User: The target is the nitroimidazole reductase NimA-like FMN-containing flavoprotein from Crossiella.

Target sequence: MFETTSRWELTERECLHLLGIAPIGRIVFTEQALPAILPVRFVLREGGIILRTTADSRLARAVRDAVVAFEVDHFTDAHCAGWSVVALGRVRALRDPLPANVLAVLERCAGPAAARPHYLRIGIELLSGHRRDA

Starting minibinder: GALDFVEDDPELRAYAEKTRRRIKKLSPEERRDALRVSKMILRHFAPSFDLDALDDDTIIVLFALMMGILSPEGPRGFFRRVFSS

Predicted structure:
């Protein structure tokens, strides 16, 4: 007989904490009416998720002024224990300059091709999070 | 079933039908990926749906409808944008 895994809902505070310590997440968006997902580096700052793209990229075109989801997780032992957090929010182009420490995170592993960076901010409007025990 | 709420809304019904047609053009790998993403998000924001009881295409359609309903531009604006590529 196999035991079912217990789940707990995370508070908003716990969700924000976990978002703040995760280095990579997944932006989940709609492309031609179908779900699409892309792993990205990001920074949580002032209630928003900041990520890098390029102005004419697939991502930039698909999410212009759209609502998207953003997911981070960490699971061990074939996903038996861990946590998952999803944020929903509207994407806006970020106009303000970013601090050097934020840029260092966002530019890590940037490709060698010269592309003008384009920064997006997801303003978090809804949060959901769950934790599982082994 | 899970999509009964679109029966009384001709616009939502039309969007569900358009999404189903786009699903049929996916490769098996693309379809599995779309399903995985849809389930991931729906488990967080629509837990009242028993996803294990739904066929795969219905799950993907439900995700598309949810994103339209949650959009600030509303479902009409959202679906007009995503289908007018």
């Amino acid at each position: 007989m196999f035991e079912t895994t217990s789940r707990w809902e995370l508070t908003e505070r716990e969700c924000l904490h976990l978002l703040g310590i995760a280095p990579i997440g997944r932006i989940v968006f709609t492309e031609q009416a179908l779900p699409a997902i892309l792993p990205v580096r990001f920074v949580l700052r002032e209630g928003g998720i900041i990520l890098r793209t390029t102005a004419d990229s697939r991502l930039a075109r698909a999410v212009r002024d759209a609502v998207v989801a953003f997911e981070v997780d960490h699971f061990t032992d074939a996903h038996c224990a861990g946590w998952s957090v999803v944020a929903l929010g509207r994407v806006r182009a970020l106009r303000d300059p970013l601090p050097a420490n934020v840029l260092a995170v966002l530019e890590r592993c940037a490709g060698p091709a010269a592309a003008r960076p384009h920064y997006l901010r997801i303003g978090i409007e809804l949060l959901s999070g769950h934790r599982r025990d082994a | 079933g899970a999509l009964d709420f679109v029966e009384d809304d001709p616009e939502l019904r039309a969007y569900a039908e358009k999404t189903r047609r786009r699903i049929k053009k996916l490769s098996p790998e693309e379809r599995r990926d779309a399903l995985r993403v849809s389930k991931m998000i729906l488990r967080h924001f629509a837990p009242s749906f028993d996803l294990d009881a739904l066929d795969d295409d219905t799950i993907i359609v439900l995700f598309a409808l949810m994103m339209g309903i949650l959009s600030p531009e509303g479902p009409r604006g959202f679906f007009r944008r995503v289908f007018s590529s």

All structures and effects on binding here are a model's predictions, not measurements.

Would changing binder leucine 26 to tyrosine make a stronger or weaker binder?

Expert: Much weaker, by prediction. In a binder loop, Leu26 rests against target Leu34. Tyrosine keeps that contact and adds a hydrogen bond to the backbone of target Gln32, but binder Arg22 and His44 lose some contacts. The larger ring may shift how the binder sits.

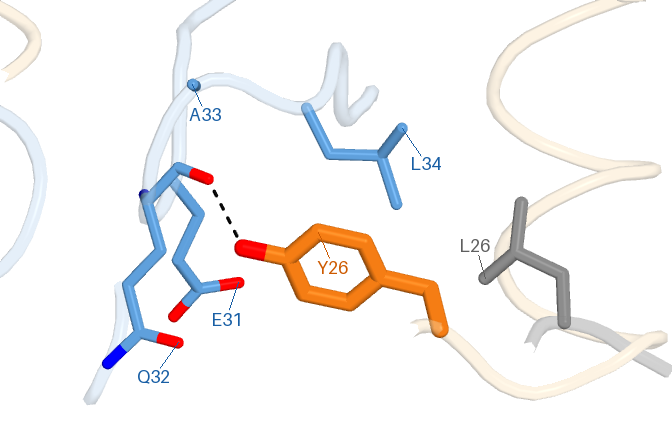
Leucine 26 to tyrosine near target Gln32 and Leu34, with the old side chain gray, the new one orange and target residues blue. In every panel, a dashed line is a polar contact in that particular model; the discussion ignores those that don't recur across predictions.

User: Does valine 37 to isoleucine improve recognition of the target?

Expert: Yes, predicted recognition improves, and this becomes the running best. This helix 2 position keeps touching the target's Pro35 and Ile37 while trading target Val28 for Ala36. The extra carbon probably fills this hydrophobic patch better.

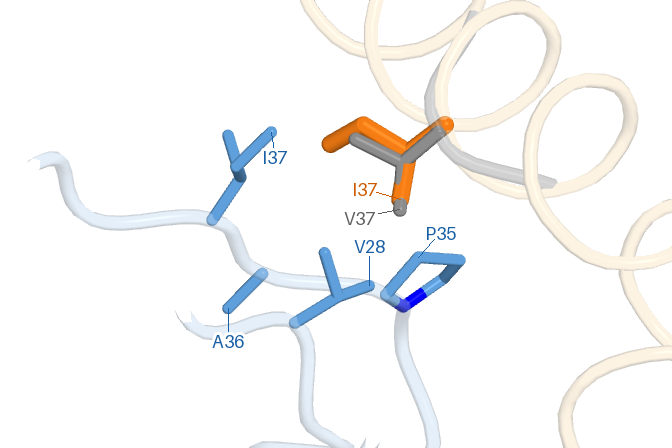
Valine 37 to isoleucine beside target Val28, Pro35, Ala36 and Ile37.

User: Is lysine 39 to tyrosine bad news for binding?

Expert: Neither good nor bad in the model, so the running best stands. Neither residue makes a lasting target contact from this spot in helix 2.

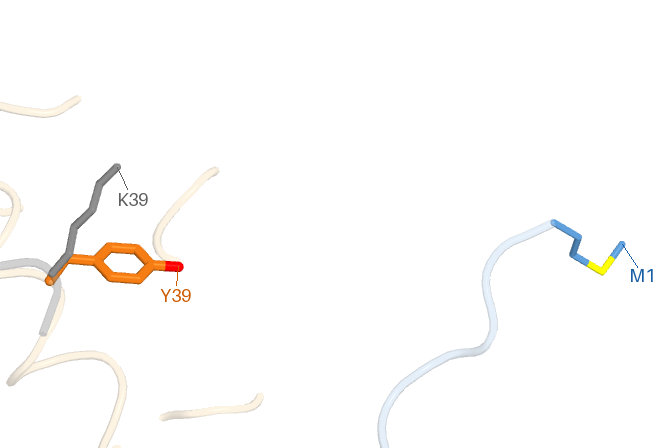
Lysine 39 to tyrosine, with target Met1.

User: Does arginine 22 to phenylalanine reduce the binder's hold?

Expert: Yes, the predicted hold drops sharply, so arginine stays. From helix 1, it hydrogen-bonds to the backbone and side chain of target Gln32. Phenylalanine still touches target Gln32 and Leu34 but forms neither bond. That loss need not be the cause, since a rigid, bulky ring may simply fit poorly here.

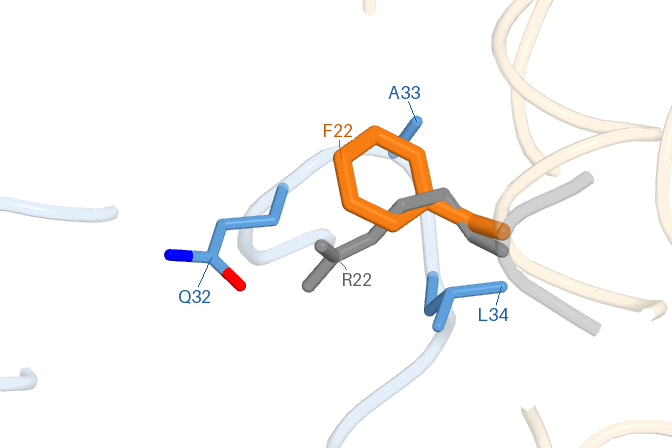
Arginine 22 to phenylalanine beside target Gln32, Ala33 and Leu34.

User: Any binding penalty from proline 75 to isoleucine?

Expert: None; it's a predicted bonus, and it joins Ile37 in the running best. Pro75, in helix 4, has no persistent target contact, whereas isoleucine reaches target Leu126. Binder Pro72 also picks up target Val67 and Glu125. Either the hydrophobic contact or freeing the backbone from proline could be helping.

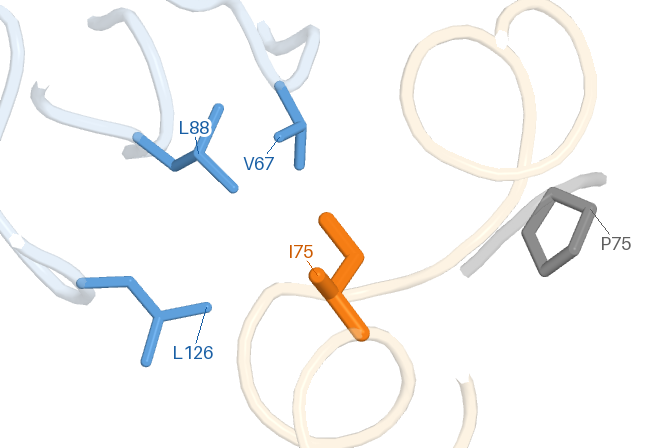
Proline 75 to isoleucine near target Val67, Leu88 and Leu126, with the old binder overlaid on the new pose.

User: Would phenylalanine 45 to aspartate plus phenylalanine 63 to leucine bind more strongly or more weakly?

Expert: Far more weakly, the model says, and neither is kept. Phe45 in helix 2 covers target Val86, Leu88, Leu126 and Ser128, while aspartate only hydrogen-bonds to that serine. Phe63 in helix 3 spans target Val28, Phe29, Thr30 and Pro35, while leucine reaches only the proline. Lost hydrophobic coverage is the likely cause, though the blame cannot be divided.

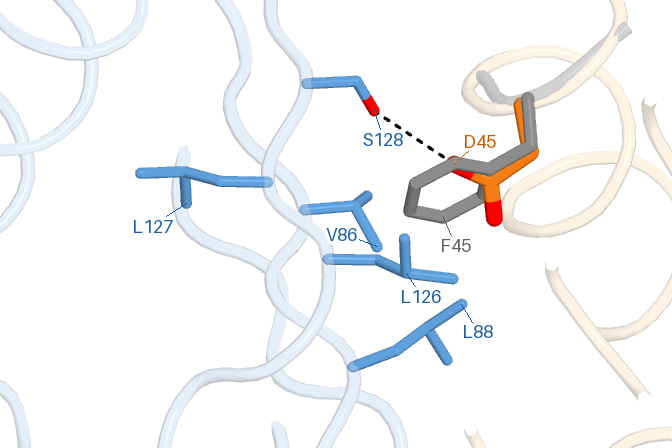
Phenylalanine 45 to aspartate against target Val86, Leu88, Leu126 and Ser128.

User: Does phenylalanine 45 to tyrosine with methionine 67 to valine confer better recognition?

Expert: No, computed recognition worsens, so both are dropped. Tyrosine hydrogen-bonds to the backbone of target Val86 but gives up target Leu126. In helix 3, Met67 lies across target Val67, Val68, Ala69 and Leu88, and the shorter valine meets target Phe29 and Thr30 instead. The added hydroxyl, the shorter reach or both may be responsible.

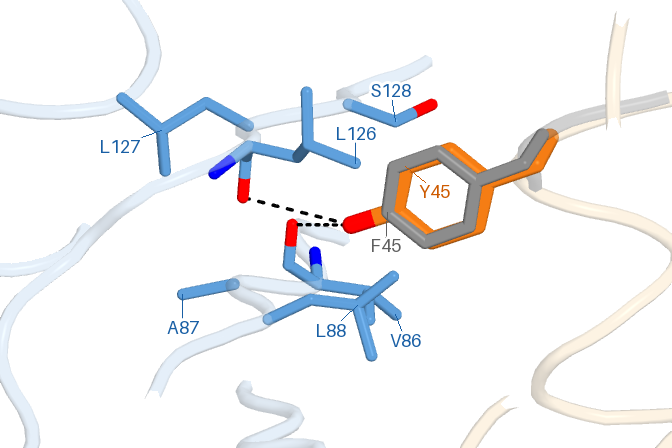
Phenylalanine 45 to tyrosine near target Val86, Leu88 and Leu126.

User: Is serine 71 to threonine good or bad news?

Expert: Neither, by prediction, and serine stays. This helix 3 residue only grazes target Arg90, and threonine's extra methyl adds just a brush with target Val67.

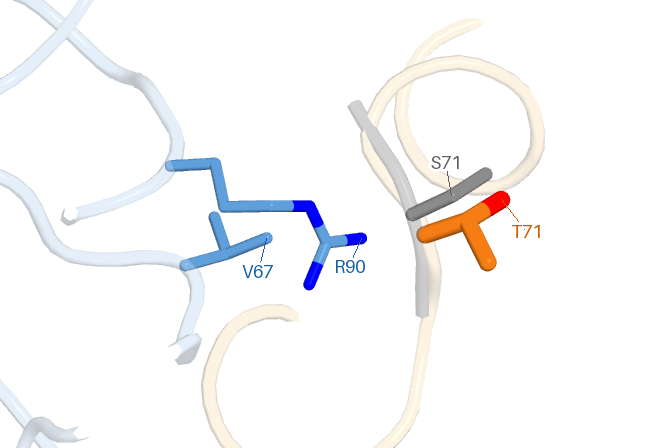
Serine 71 to threonine near target Val67 and Arg90.

User: Does isoleucine 69 to valine loosen the hold?

Expert: No, the modelled hold is unaffected, and the running best stands. Neither side chain engages the target steadily from helix 3, so the trimmed carbon presumably matters little.

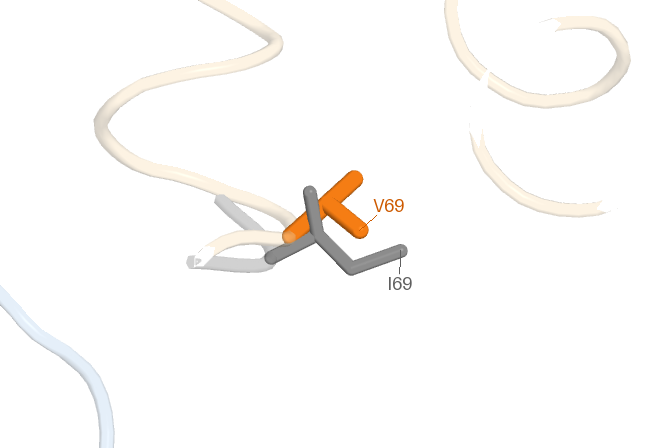
Isoleucine 69 to valine, with no target residue close enough to draw.

User: Any penalty from methionine 40 to lysine together with isoleucine 41 to leucine?

Expert: Yes, a large predicted penalty, so neither helix 2 substitution is kept. Met40 lies against target Glu71, whereas lysine loses that contact and puts a positive charge near target Arg26. Leucine retains isoleucine's partners, target Val28, Ala69 and Val86. Charge repulsion is plausible, but leucine's different branching could also contribute.

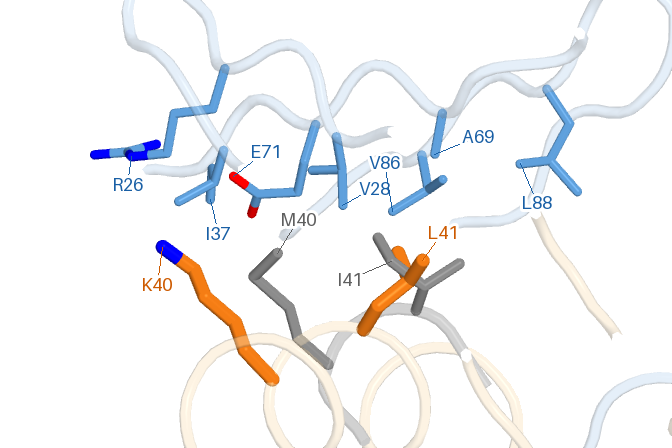
Methionine 40 to lysine and isoleucine 41 to leucine near target Arg26, Val28, Glu71 and Val86.

User: Would methionine 67 to phenylalanine give a stronger or weaker binder?

Expert: Neither; expected binding is comparable, and methionine stays. The ring meets the same target residues, Val67, Val68, Ala69 and Leu88, suggesting that this site accepts another large hydrophobic side chain. Binder Ile75 slips off target Leu126 without evident cost.

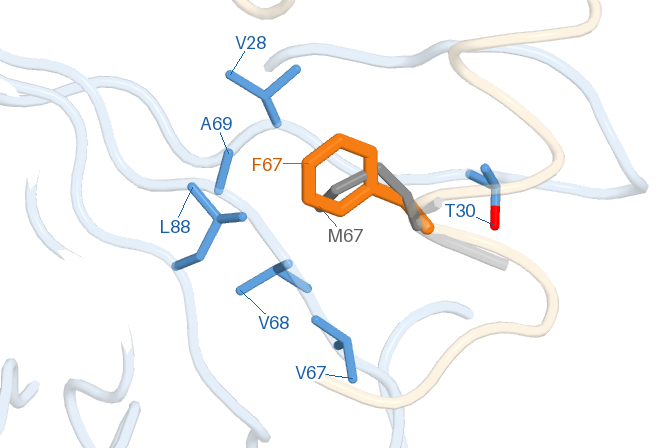
Methionine 67 to phenylalanine against target Val67, Val68, Ala69 and Leu88.

User: Does alanine 64 to serine improve recognition?

Expert: No, predicted recognition is unchanged, so alanine remains. In helix 3 it skims target Thr30 and Ala33. Serine hydrogen-bonds to the backbone of that Ala33, but binder Thr19 loses its own bond there, so one may merely replace the other.

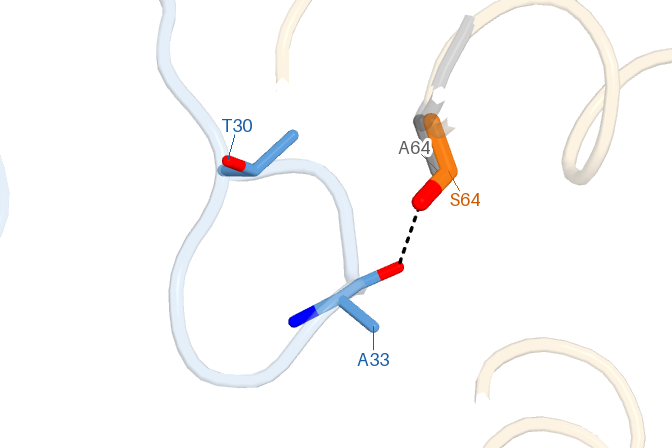
Alanine 64 to serine beside target Thr30 and Ala33.

User: Is histidine 44 to arginine plus isoleucine 75 to phenylalanine bad news?

Expert: Yes, it's bad news for predicted binding, and neither carries forward. His44 in helix 2 nestles against target Ser84 to Val86 and Ser128 to His130, hydrogen-bonding to both serines. Arginine preserves only part of this network, phenylalanine loses target Leu126, and binder Met40 and Ile41 also shed contacts. Either larger side chain could be the poor fit.

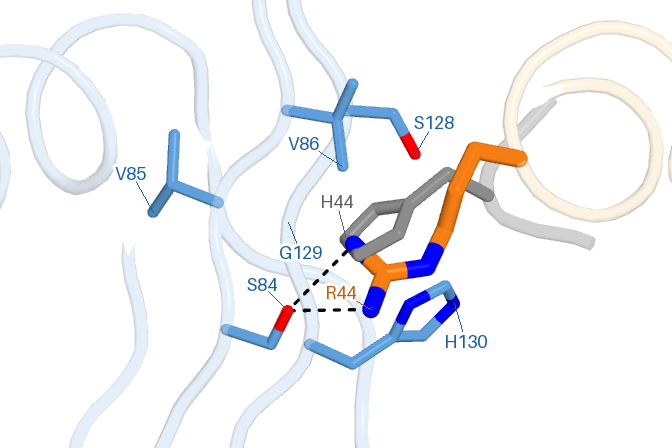
Histidine 44 to arginine near target Ser84, Val86, Ser128 and His130.

User: Does arginine 76 to glutamate reduce the hold?

Expert: No, the computed hold is about the same, and arginine stays. This helix 4 position loses its hydrogen bond to the backbone of target Glu125 but still touches target Leu126, which binder Ile75 lets go. Neither the bond nor the positive charge appears essential.

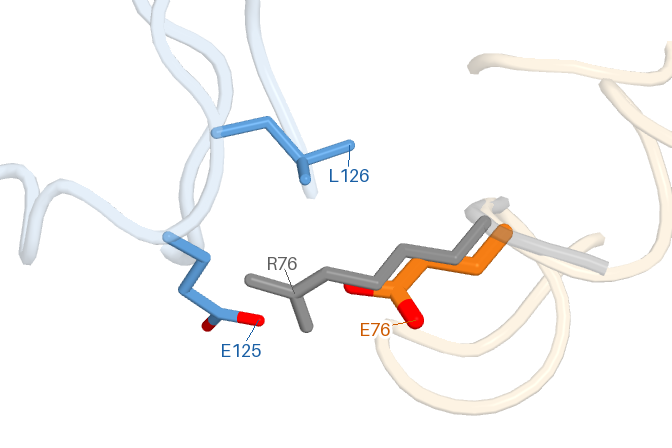
Arginine 76 to glutamate beside target Glu125 and Leu126.

User: Any penalty from arginine 22 to alanine with arginine 76 to isoleucine?

Expert: None predicted, and no bonus either, so the running best stands. Hydrogen bonds to target Gln32 and Glu125 disappear, while alanine still touches target Leu34 and the new isoleucine meets target Leu126. Unless the substitutions offset each other, this suggests that phenylalanine at binder position 22 suffers from its bulk more than from missing bonds.

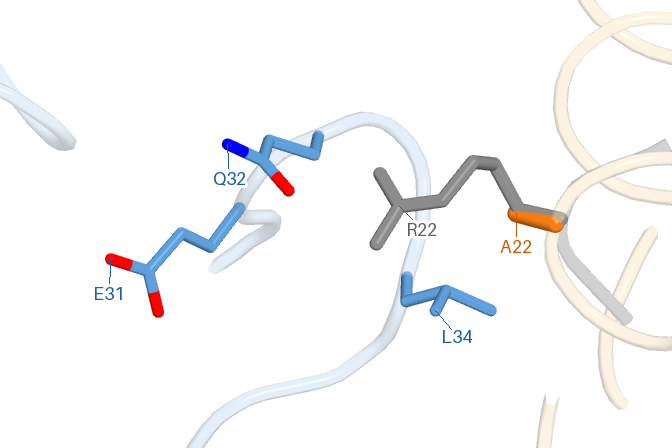
Arginine 22 to alanine near target Glu31, Gln32 and Leu34.

User: Would threonine 19 to serine plus proline 72 to glutamine make a stronger or weaker binder?

Expert: Stronger, by prediction, and both enter the running best. In helix 1, serine keeps threonine's hydrogen bond to the backbone of target Ala33 and also settles against that residue. In helix 3, glutamine gives up proline's contacts with target Val67 and Glu125. Binder Lys18, Met67 and Leu70 gain target Gln32, Thr30 and Val67 respectively, while binder Ile37 and His44 lose target Ala36 and Ser84. The binder may be reseating, and neither substitution can be credited alone.

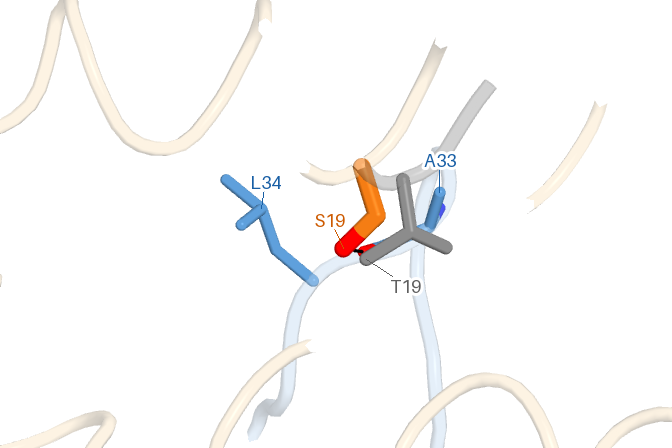
Threonine 19 to serine beside target Ala33 and Leu34.

User: Does arginine 31 to lysine improve recognition?

Expert: No, modelled recognition is unaffected, and arginine stays. The substitution conserves the charge at a helix 2 position where neither residue has a stable target partner.

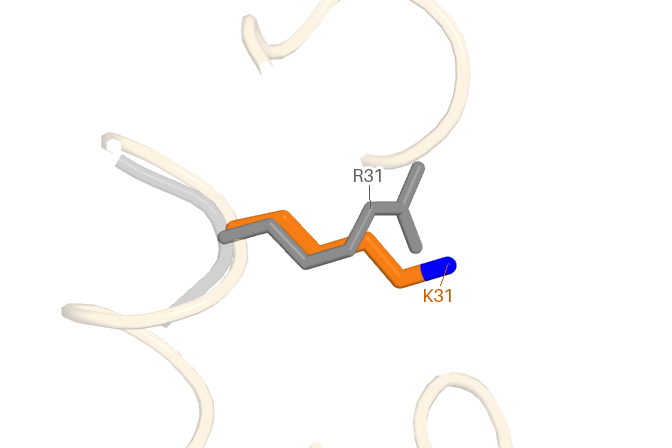
Arginine 31 to lysine, with no target residue near enough to show.

User: Which variant is best overall?

Expert: The one combining valine 37 to isoleucine, proline 75 to isoleucine, threonine 19 to serine and proline 72 to glutamine. It is predicted to bind far better than the start, with a confidently modelled interface.

Final sequence: GALDFVEDDPELRAYAEKSRRRIKKLSPEERRDALRISKMILRHFAPSFDLDALDDDTIIVLFALMMGILSQEGIRGFFRRVFSS

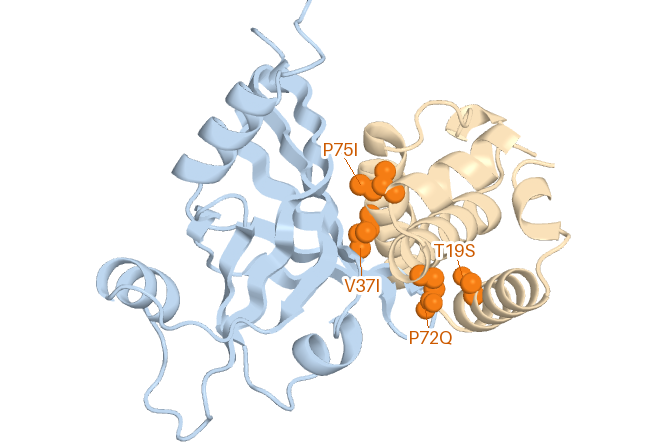
The final complex, with the target pale blue, the binder pale orange and side chains that differ from the start as orange spheres.

User: What does this target want from a binder?

Expert: The predictions favor hydrophobic coverage of its strands. On the binder, that means Ile37 against target Pro35, Ile41 and Phe45 around target Val86, Phe63 over target Val28 and Pro35, methionine or phenylalanine at position 67, and Ile75 near target Leu126. Compact polar residues complete the fit, with binder His44 bonding to target Ser128 and binder Ser19, favored together with Gln72, bonding to the backbone of target Ala33.

They disfavor phenylalanine at binder position 22 and tyrosine at 26, both near target Gln32. Judging only from paired substitutions, they also argue against charge at binder positions 40 and 45, smaller side chains at 63 and 67, and bulkier ones at 44 and 75. An added hydrogen bond is no assurance of better predicted binding, especially when existing contacts are lost.